Mutational study of a minibinder against a DUF3077 domain-containing protein

The target was a DUF3077 domain-containing protein from Gammaproteobacteria.

Target sequence: MSLGNWNGLLPKHEAIKEMSTDELRKTADSTKEYACVLAHGISGIGNLLACTASNGETGLSDQAVTSVGWMLESMGTLISNLVDTQAAAEYHLQAKLPRA

Starting binder: SEKEREEGYKDLAALIASPEDLRESVEKNSSKDSKAAKELYSILSKIIKALKGVLAFAIKSASGGKVSDEEAEKEVEELVQEAKNN

Predicted complex (target, then binder):
Amino acid sequence: MSLGNWNGLLPKHEAIKEMSTDELRKTADSTKEYACVLAHGISGIGNLLACTASNGETGLSDQAVTSVGWMLESMGTLISNLVDTQAAAEYHLQAKLPRA
Amino acid sequence: SEKEREEGYKDLAALIASPEDLRESVEKNSSKDSKAAKELYSILSKIIKALKGVLAFAIKSASGGKVSDEEAEKEVEELVQEAKNN
Repeated sequence: MSLGNWNGLLPKHEAIKEMSTDELRKTADSTKEYACVLAHGISGIGNLLACTASNGETGLSDQAVTSVGWMLESMGTLISNLVDTQAAAEYHLQAKLPRA
Repeated sequence: SEKEREEGYKDLAALIASPEDLRESVEKNSSKDSKAAKELYSILSKIIKALKGVLAFAIKSASGGKVSDEEAEKEVEELVQEAKNN
């Protein structure tokens, strides 16, 4: 089972290097936004689990808890790849913007 | 590579399909007055939307702009359905 292998999903550094300024900006903005939303989602689920577990009122089956755990693991690795792509896009964007 | 891209699409589609199934289960198997179930439904919806956004972005990026937003969204739904069928 291959968990969290996102190497083929997002543009590789070679493809990012060839992007136009507009494409770099959109890539950096989009990956940042997705990483942020996913991170907030992880935080929300964690808070919910902590609150409901303290009261003994999860209401979730064992299968649902397992699925949530798997989802959190996968999202964590995906966020890492989104941040890496964002960083690469920002690097090449700055290299193409001589106004500094 | 094309092989790595197809694997990534399938893996992300599976990641989307799981919370979709969970959200559906929460809706069907939880009391409508359950505060935890309502919060979980809302959180899962936001996560699903973001994950679908990532997959659509990947599809559009690989096409070099030839695939519209609407076409990418349709492909996302097809991939997710295939993941649910496996």

All structures and binding outcomes here were predicted by a computer model, and none was measured.

1. The double mutant G53V/V54D ranked far worse than the starting design. In the binder's second helix, G53 had made a backbone hydrogen bond to target Y34, while V54 lay against target Y34 and L82. The mutant could not be placed on the target with confidence. Burying a carboxylate among nonpolar groups was a plausible cause, although the added bulk at position 53 may also have mattered.

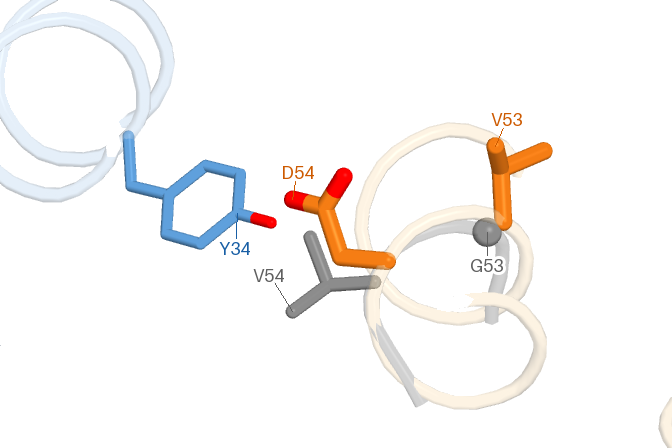
G53V and V54D near target Y34, with the old binder laid onto the new pose, old side chains in gray, new ones in orange and the target in blue. Each close-up shows one of several predicted models, with close polar atoms joined by dashes; some don't hold up in repeat predictions, and the text doesn't count them.

2. A36Y/I47V/V54Y also came out far behind the start in the prediction. Binder I47 had rested on target G41, I45, M71 and M75, whereas A36 only grazed the target near L48. No reliable complex emerged. Valine may have left a gap at position 47, or either tyrosine may have been too large for its site.

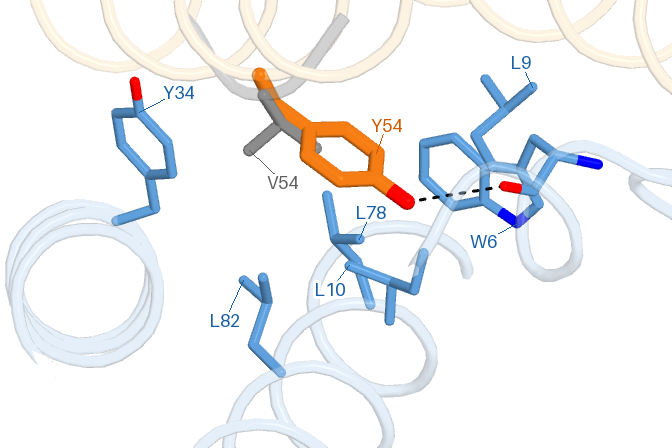
V54Y among target W6, L9, L10, Y34, L78 and L82.

3. With R5D/S18N/A50V, computed binding went down relative to the start. Binder positions 5 and 18 remained marginal contacts. Valine at 50 kept alanine's partners, target V37 and L38, and added Y34, but the salt bridge from binder E4 to target K12 disappeared, as did packing by binder D11 on target W6 and binder L40 on target L60. A branched residue in a tight space may have shifted the binder, though its effect was not isolated.

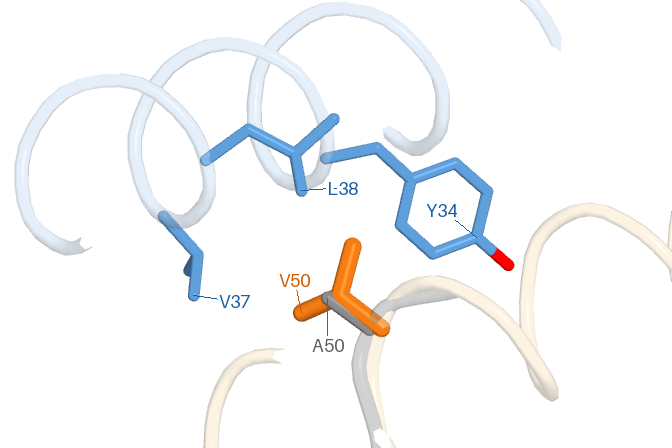
A50V beside target Y34, V37 and L38.

4. D21N left the ranking about where it was, and the starting design was retained. Neither the acid nor the amide at this first-helix position held a lasting contact with the target. Binder L22, E39 and L40 each lost a packing contact, which suggested that those interactions mattered little.

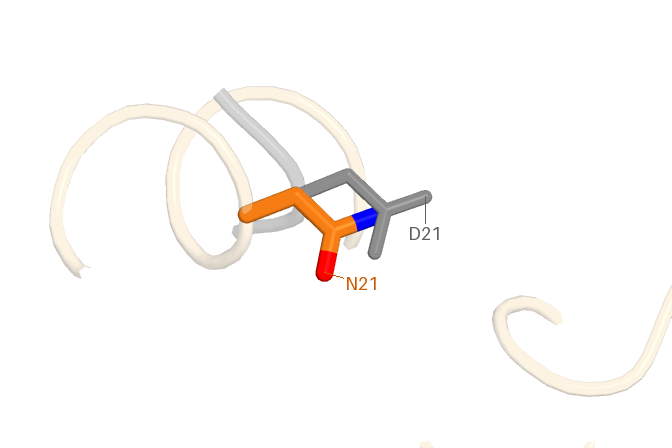
D21N, with no target residue near enough to be drawn.

5. R5H ranked better than the start and became the current lead. Arginine, near the beginning of the first helix, had only brushed target G8, whereas histidine formed a hydrogen bond to the backbone of that loop residue. The shorter, less flexible side chain probably held a polar group at a more suitable distance. The gain came despite some lost packing by binder Y9, L22 and L40.

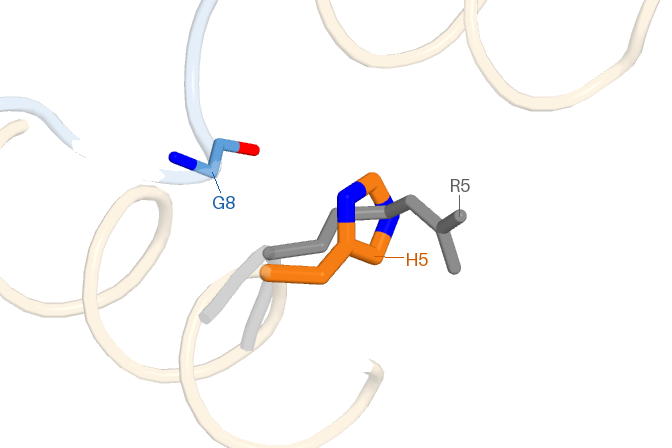
R5H next to target G8.

6. A50F made the binder far less likely to bind, by the model, than the current lead. Alanine had fitted against target V37 and L38, and with phenylalanine no dependable binding mode was found. This single mutation suggested that the helices approached too closely here to admit a ring, in keeping with the setback of the mutant containing A50V.

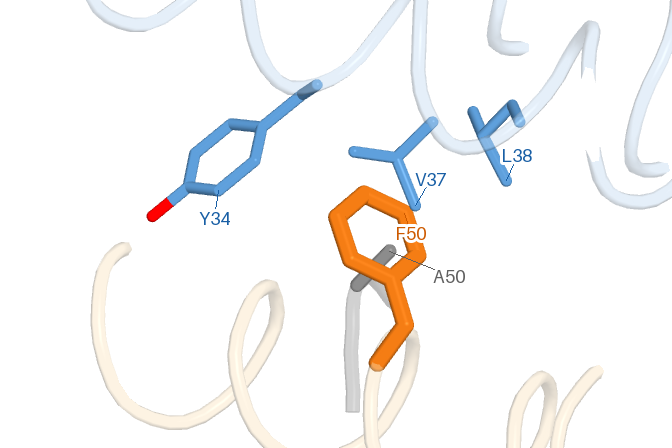
A50F with target Y34, V37 and L38.

7. The L22R mutant ranked lower than the current lead. Leucine had made glancing contact with target V68, and arginine made an equally light one with target A64, while binder L44 lost its packing on target M71. A long, charged side chain apparently gained nothing from this nonpolar patch and may have disturbed the packing nearby.

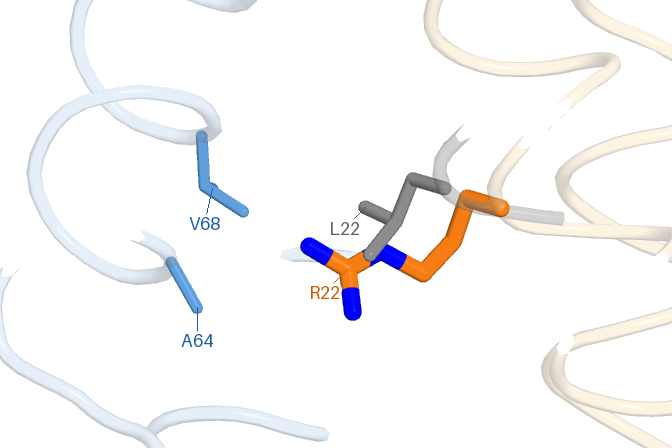
L22R near target A64 and V68.

8. Computed binding fell sharply with G8M/D11N/I43M. In the current lead, binder G8 lay just within reach of target W6 and L9, binder D11 rested on target S2 and W6, and binder I43 covered target G44 and I45. The mutant's placement was too uncertain for its contacts to be read. Methionine in place of glycine may have crowded the target loop, but the other two mutations could not be excluded as causes.

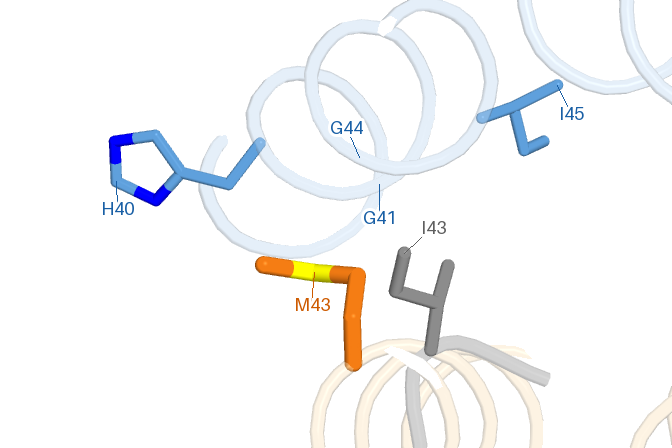
I43M opposite target H40, G41, G44 and I45.

9. E4T/A58V came out behind the current lead in the prediction. Threonine at 4 retained only a faint contact with target G8, where glutamate had also skimmed N7 and K12. Valine at 58 met target L9 as alanine had, but binder V54 lost its packing on target L82, and binder F57 on target L10. The larger residue may have lifted this end of the second helix, and renewed packing by binder L22 and L40 did not compensate.

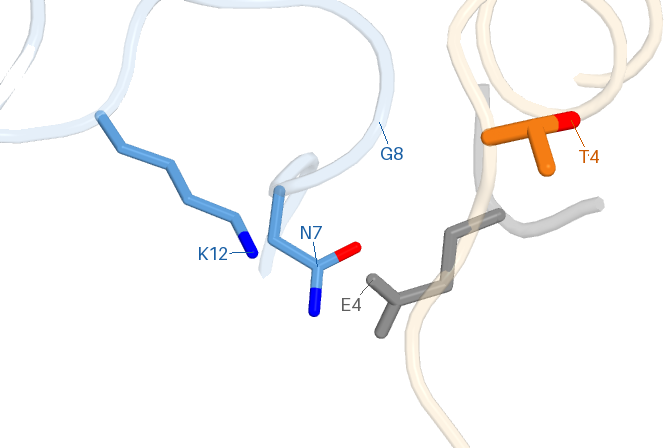
E4T near target N7, G8 and K12.

10. H5S/A36Y/F57L ranked far below the current lead. Serine lost the hydrogen bond to target G8, and leucine at 57 made only light contacts where phenylalanine had lain against target L10, P11 and T27. The backbone bond from binder G53 to target Y34 also went. Tyrosine at 36 packed against target L48 and hydrogen-bonded to N55, yet such gains did not rescue the mutant. The loss could not be assigned to any one mutation.

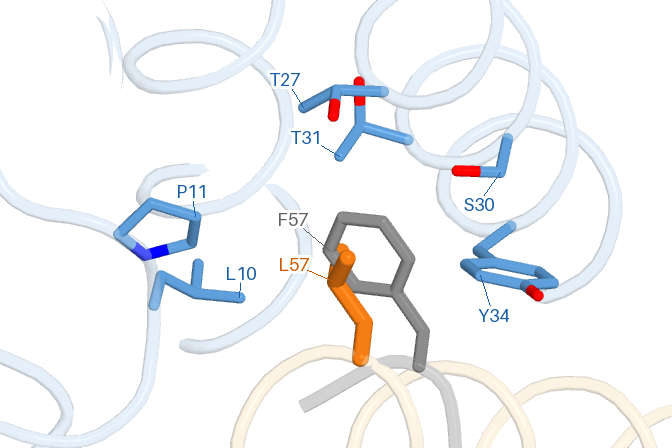
F57L with target L10, P11, T27, S30, T31 and Y34.

11. With P19A/V54T, computed binding went up, and both mutations joined R5H in the current lead. The contacts did not explain the gain, since both became lighter. Alanine only grazed target M71, on which proline had rested, and threonine sat loosely among target L9, L10, Y34, L78 and L82. Threonine preserved roughly the size and branching of valine, and removing proline may have relaxed the first helix, but neither was tested alone.

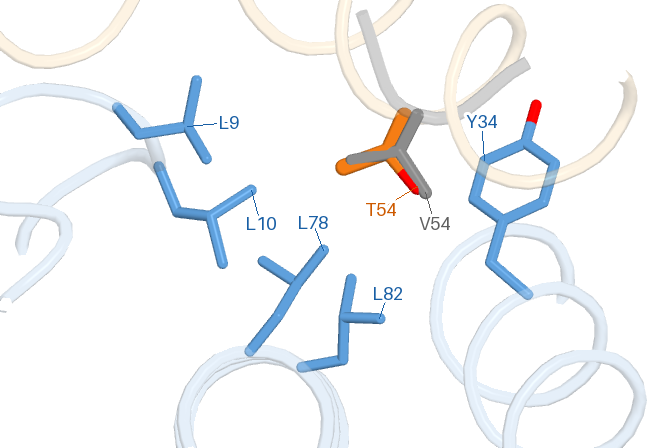
V54T among target L9, L10, Y34, L78 and L82.

12. E24D ranked about level with the current lead and was not kept. Neither side chain engaged the target consistently, although binder L22 gained packing on target V68. Shortening an acid away from the interface, with its charge preserved, presumably changed little that the target could sense.

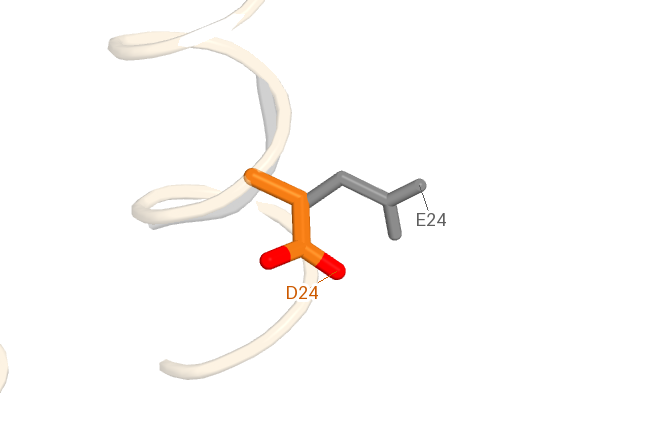
E24D, with no target residue within drawing distance.

13. S18V/F57L/K60S came out ahead in the prediction and became the current lead. Serine at 18 had held no stable contact, whereas valine nestled against target S67, W70 and M71, and neighboring binder A19 settled onto M71 too. Leucine at 57 gave up the ring's packing on target L10, P11, T27 and T31, and binder G53 lost its bond to target Y34. Serine at 60 lightly touched target K26, which formed a salt bridge with D69 in the binder's third helix. Both the new nonpolar contact and the removal of a positive charge near that lysine were plausible sources of the gain.

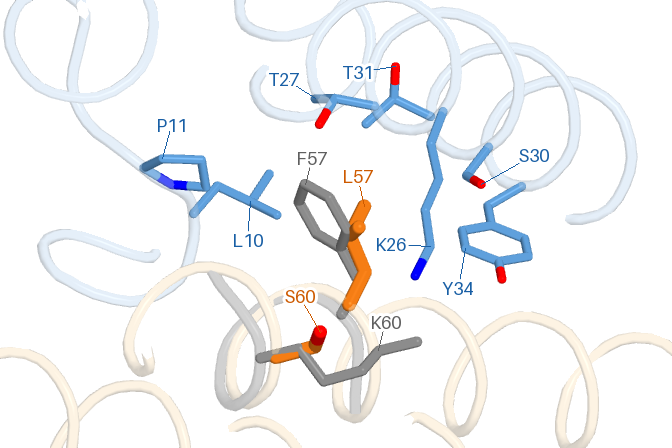
F57L and K60S with target L10, P11, K26, T27, S30, T31 and Y34.

14. V18I made essentially no difference to computed binding, so valine stayed. Isoleucine still lay against target S67 and M71 but no longer against W70, while binder T54 gained packing on target L78. The site appeared to accept either branched aliphatic residue, with no reward for the extra carbon.

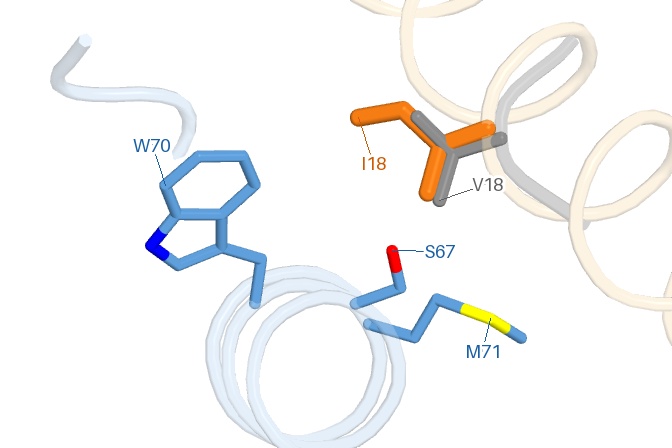
V18I beside target S67, W70 and M71.

15. The V18W mutant ranked far worse than the current lead. Tryptophan kept target S67, W70 and M71 as partners and reached target L3 as well, but binder A19 lost its packing on target M71. The indole may have wedged the first helix away from the surface, so that a longer reach came with a poorer fit.

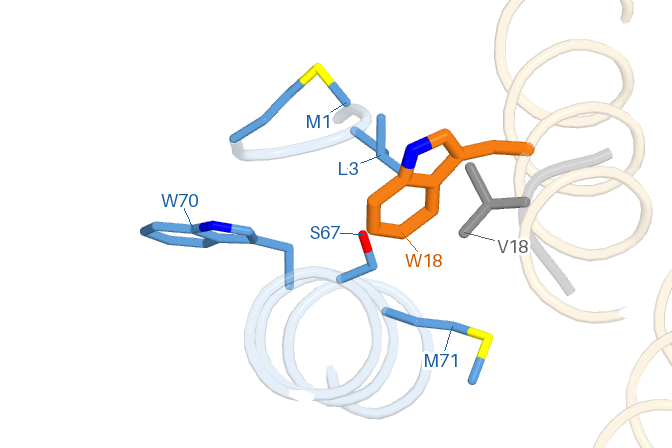
V18W with target M1, L3, S67, W70 and M71.

16. L51V/A58L was, by the model, much less likely to bind than the current lead. Binder position 51 exchanged target L38 for L78, and leucine at 58 spread from target L9 onto L10 and P11. In the first helix, H5 lost its hydrogen bond to target G8, L15 its packing on target W6, and V18 its packing on target S67. These distant losses suggested that redistributing bulk along the second helix had tilted the whole binder.

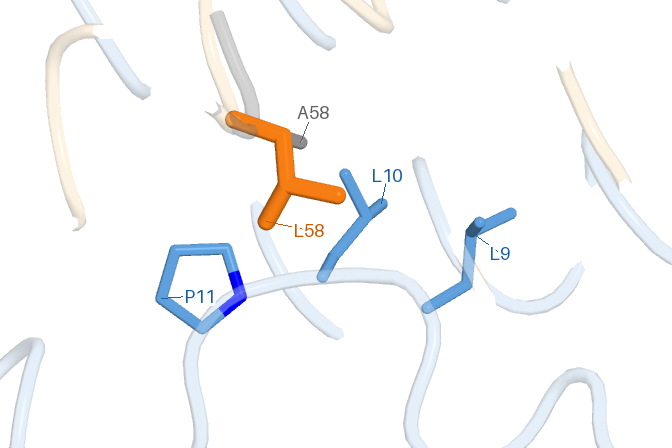
A58L against target L9, L10 and P11.

17. D11Q/T54L ranked lower than the current lead. Glutamine stayed on target W6 and added hydrogen bonds to the backbone of target S2 and N5. Leucine packed against target Y34, L78 and L82, and both it and binder G53 made backbone hydrogen bonds to Y34. However, binder A50 lost packing on target Y34 and L38, and binder S61 on target P11. The larger residue at 54 may have won its contacts at the expense of its neighbors.

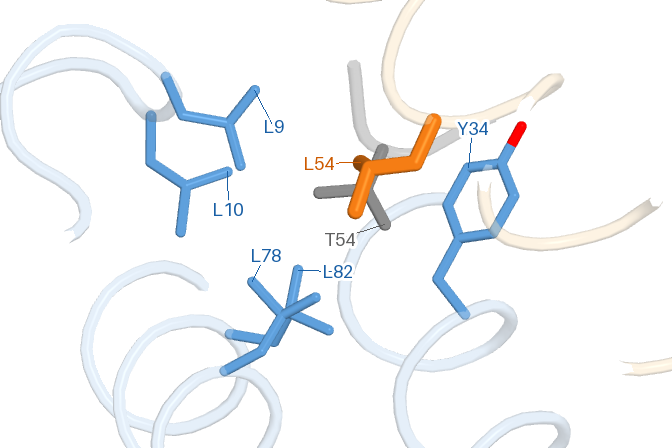
T54L among target L9, L10, Y34, L78 and L82.

18. E4P/A19I fell far behind the current lead in the prediction. Proline lost glutamate's light contacts with target N7 and G8. Isoleucine at 19 lay on target M71 as alanine had, but binder V18 no longer did so. Crowding around that methionine, or distortion of the start of the first helix by proline, could have accounted for the drop.

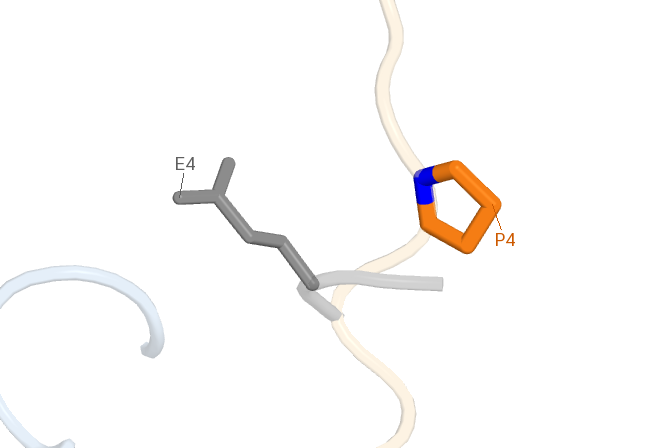
E4P, with the old binder laid onto the new pose and no target residue close enough to be drawn.

The best design overall was mutant 13, which carried R5H/S18V/P19A/V54T/F57L/K60S. It ranked far better than the start, and its interface was predicted with confidence.

Final binder: SEKEHEEGYKDLAALIAVAEDLRESVEKNSSKDSKAAKELYSILSKIIKALKGTLALAISSASGGKVSDEEAEKEVEELVQEAKNN

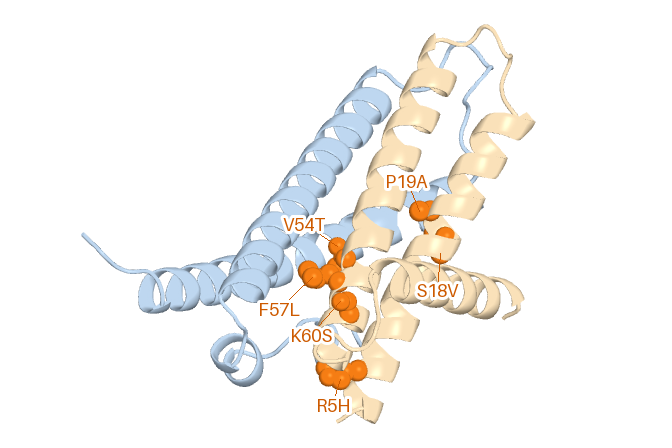
The whole final complex, with the target in pale blue, the binder in pale orange and side chains that differ from the start as orange spheres.

The predictions favored a largely nonpolar face spread over two binder helices. On the first, D11, L12 and L15 covered target W6, while L15, V18 and A19 gathered around target M71. On the second, L40, I43, L44, I47, A50 and L51 met the target helices bearing Y34 to L48 and M71 to M75, and A58 and S61 lay against the target loop at L9 and P11. Polar contacts complemented this face, with binder H5 bonded to the backbone of target G8 and binder D69 paired with target K26.

Single mutations supported histidine at binder position 5, valine or isoleucine rather than tryptophan at 18, leucine rather than arginine at 22, and alanine rather than phenylalanine at 50. Combined mutations pointed less firmly to alanine at 19 and 58, glycine at 8, and a compact, uncharged residue such as threonine at 54, while an aromatic ring at 57 was dispensable. The main things to avoid appeared to be charge against nonpolar patches and extra bulk at close-fitting sites, where added local contacts often came with losses elsewhere and weaker predicted binding.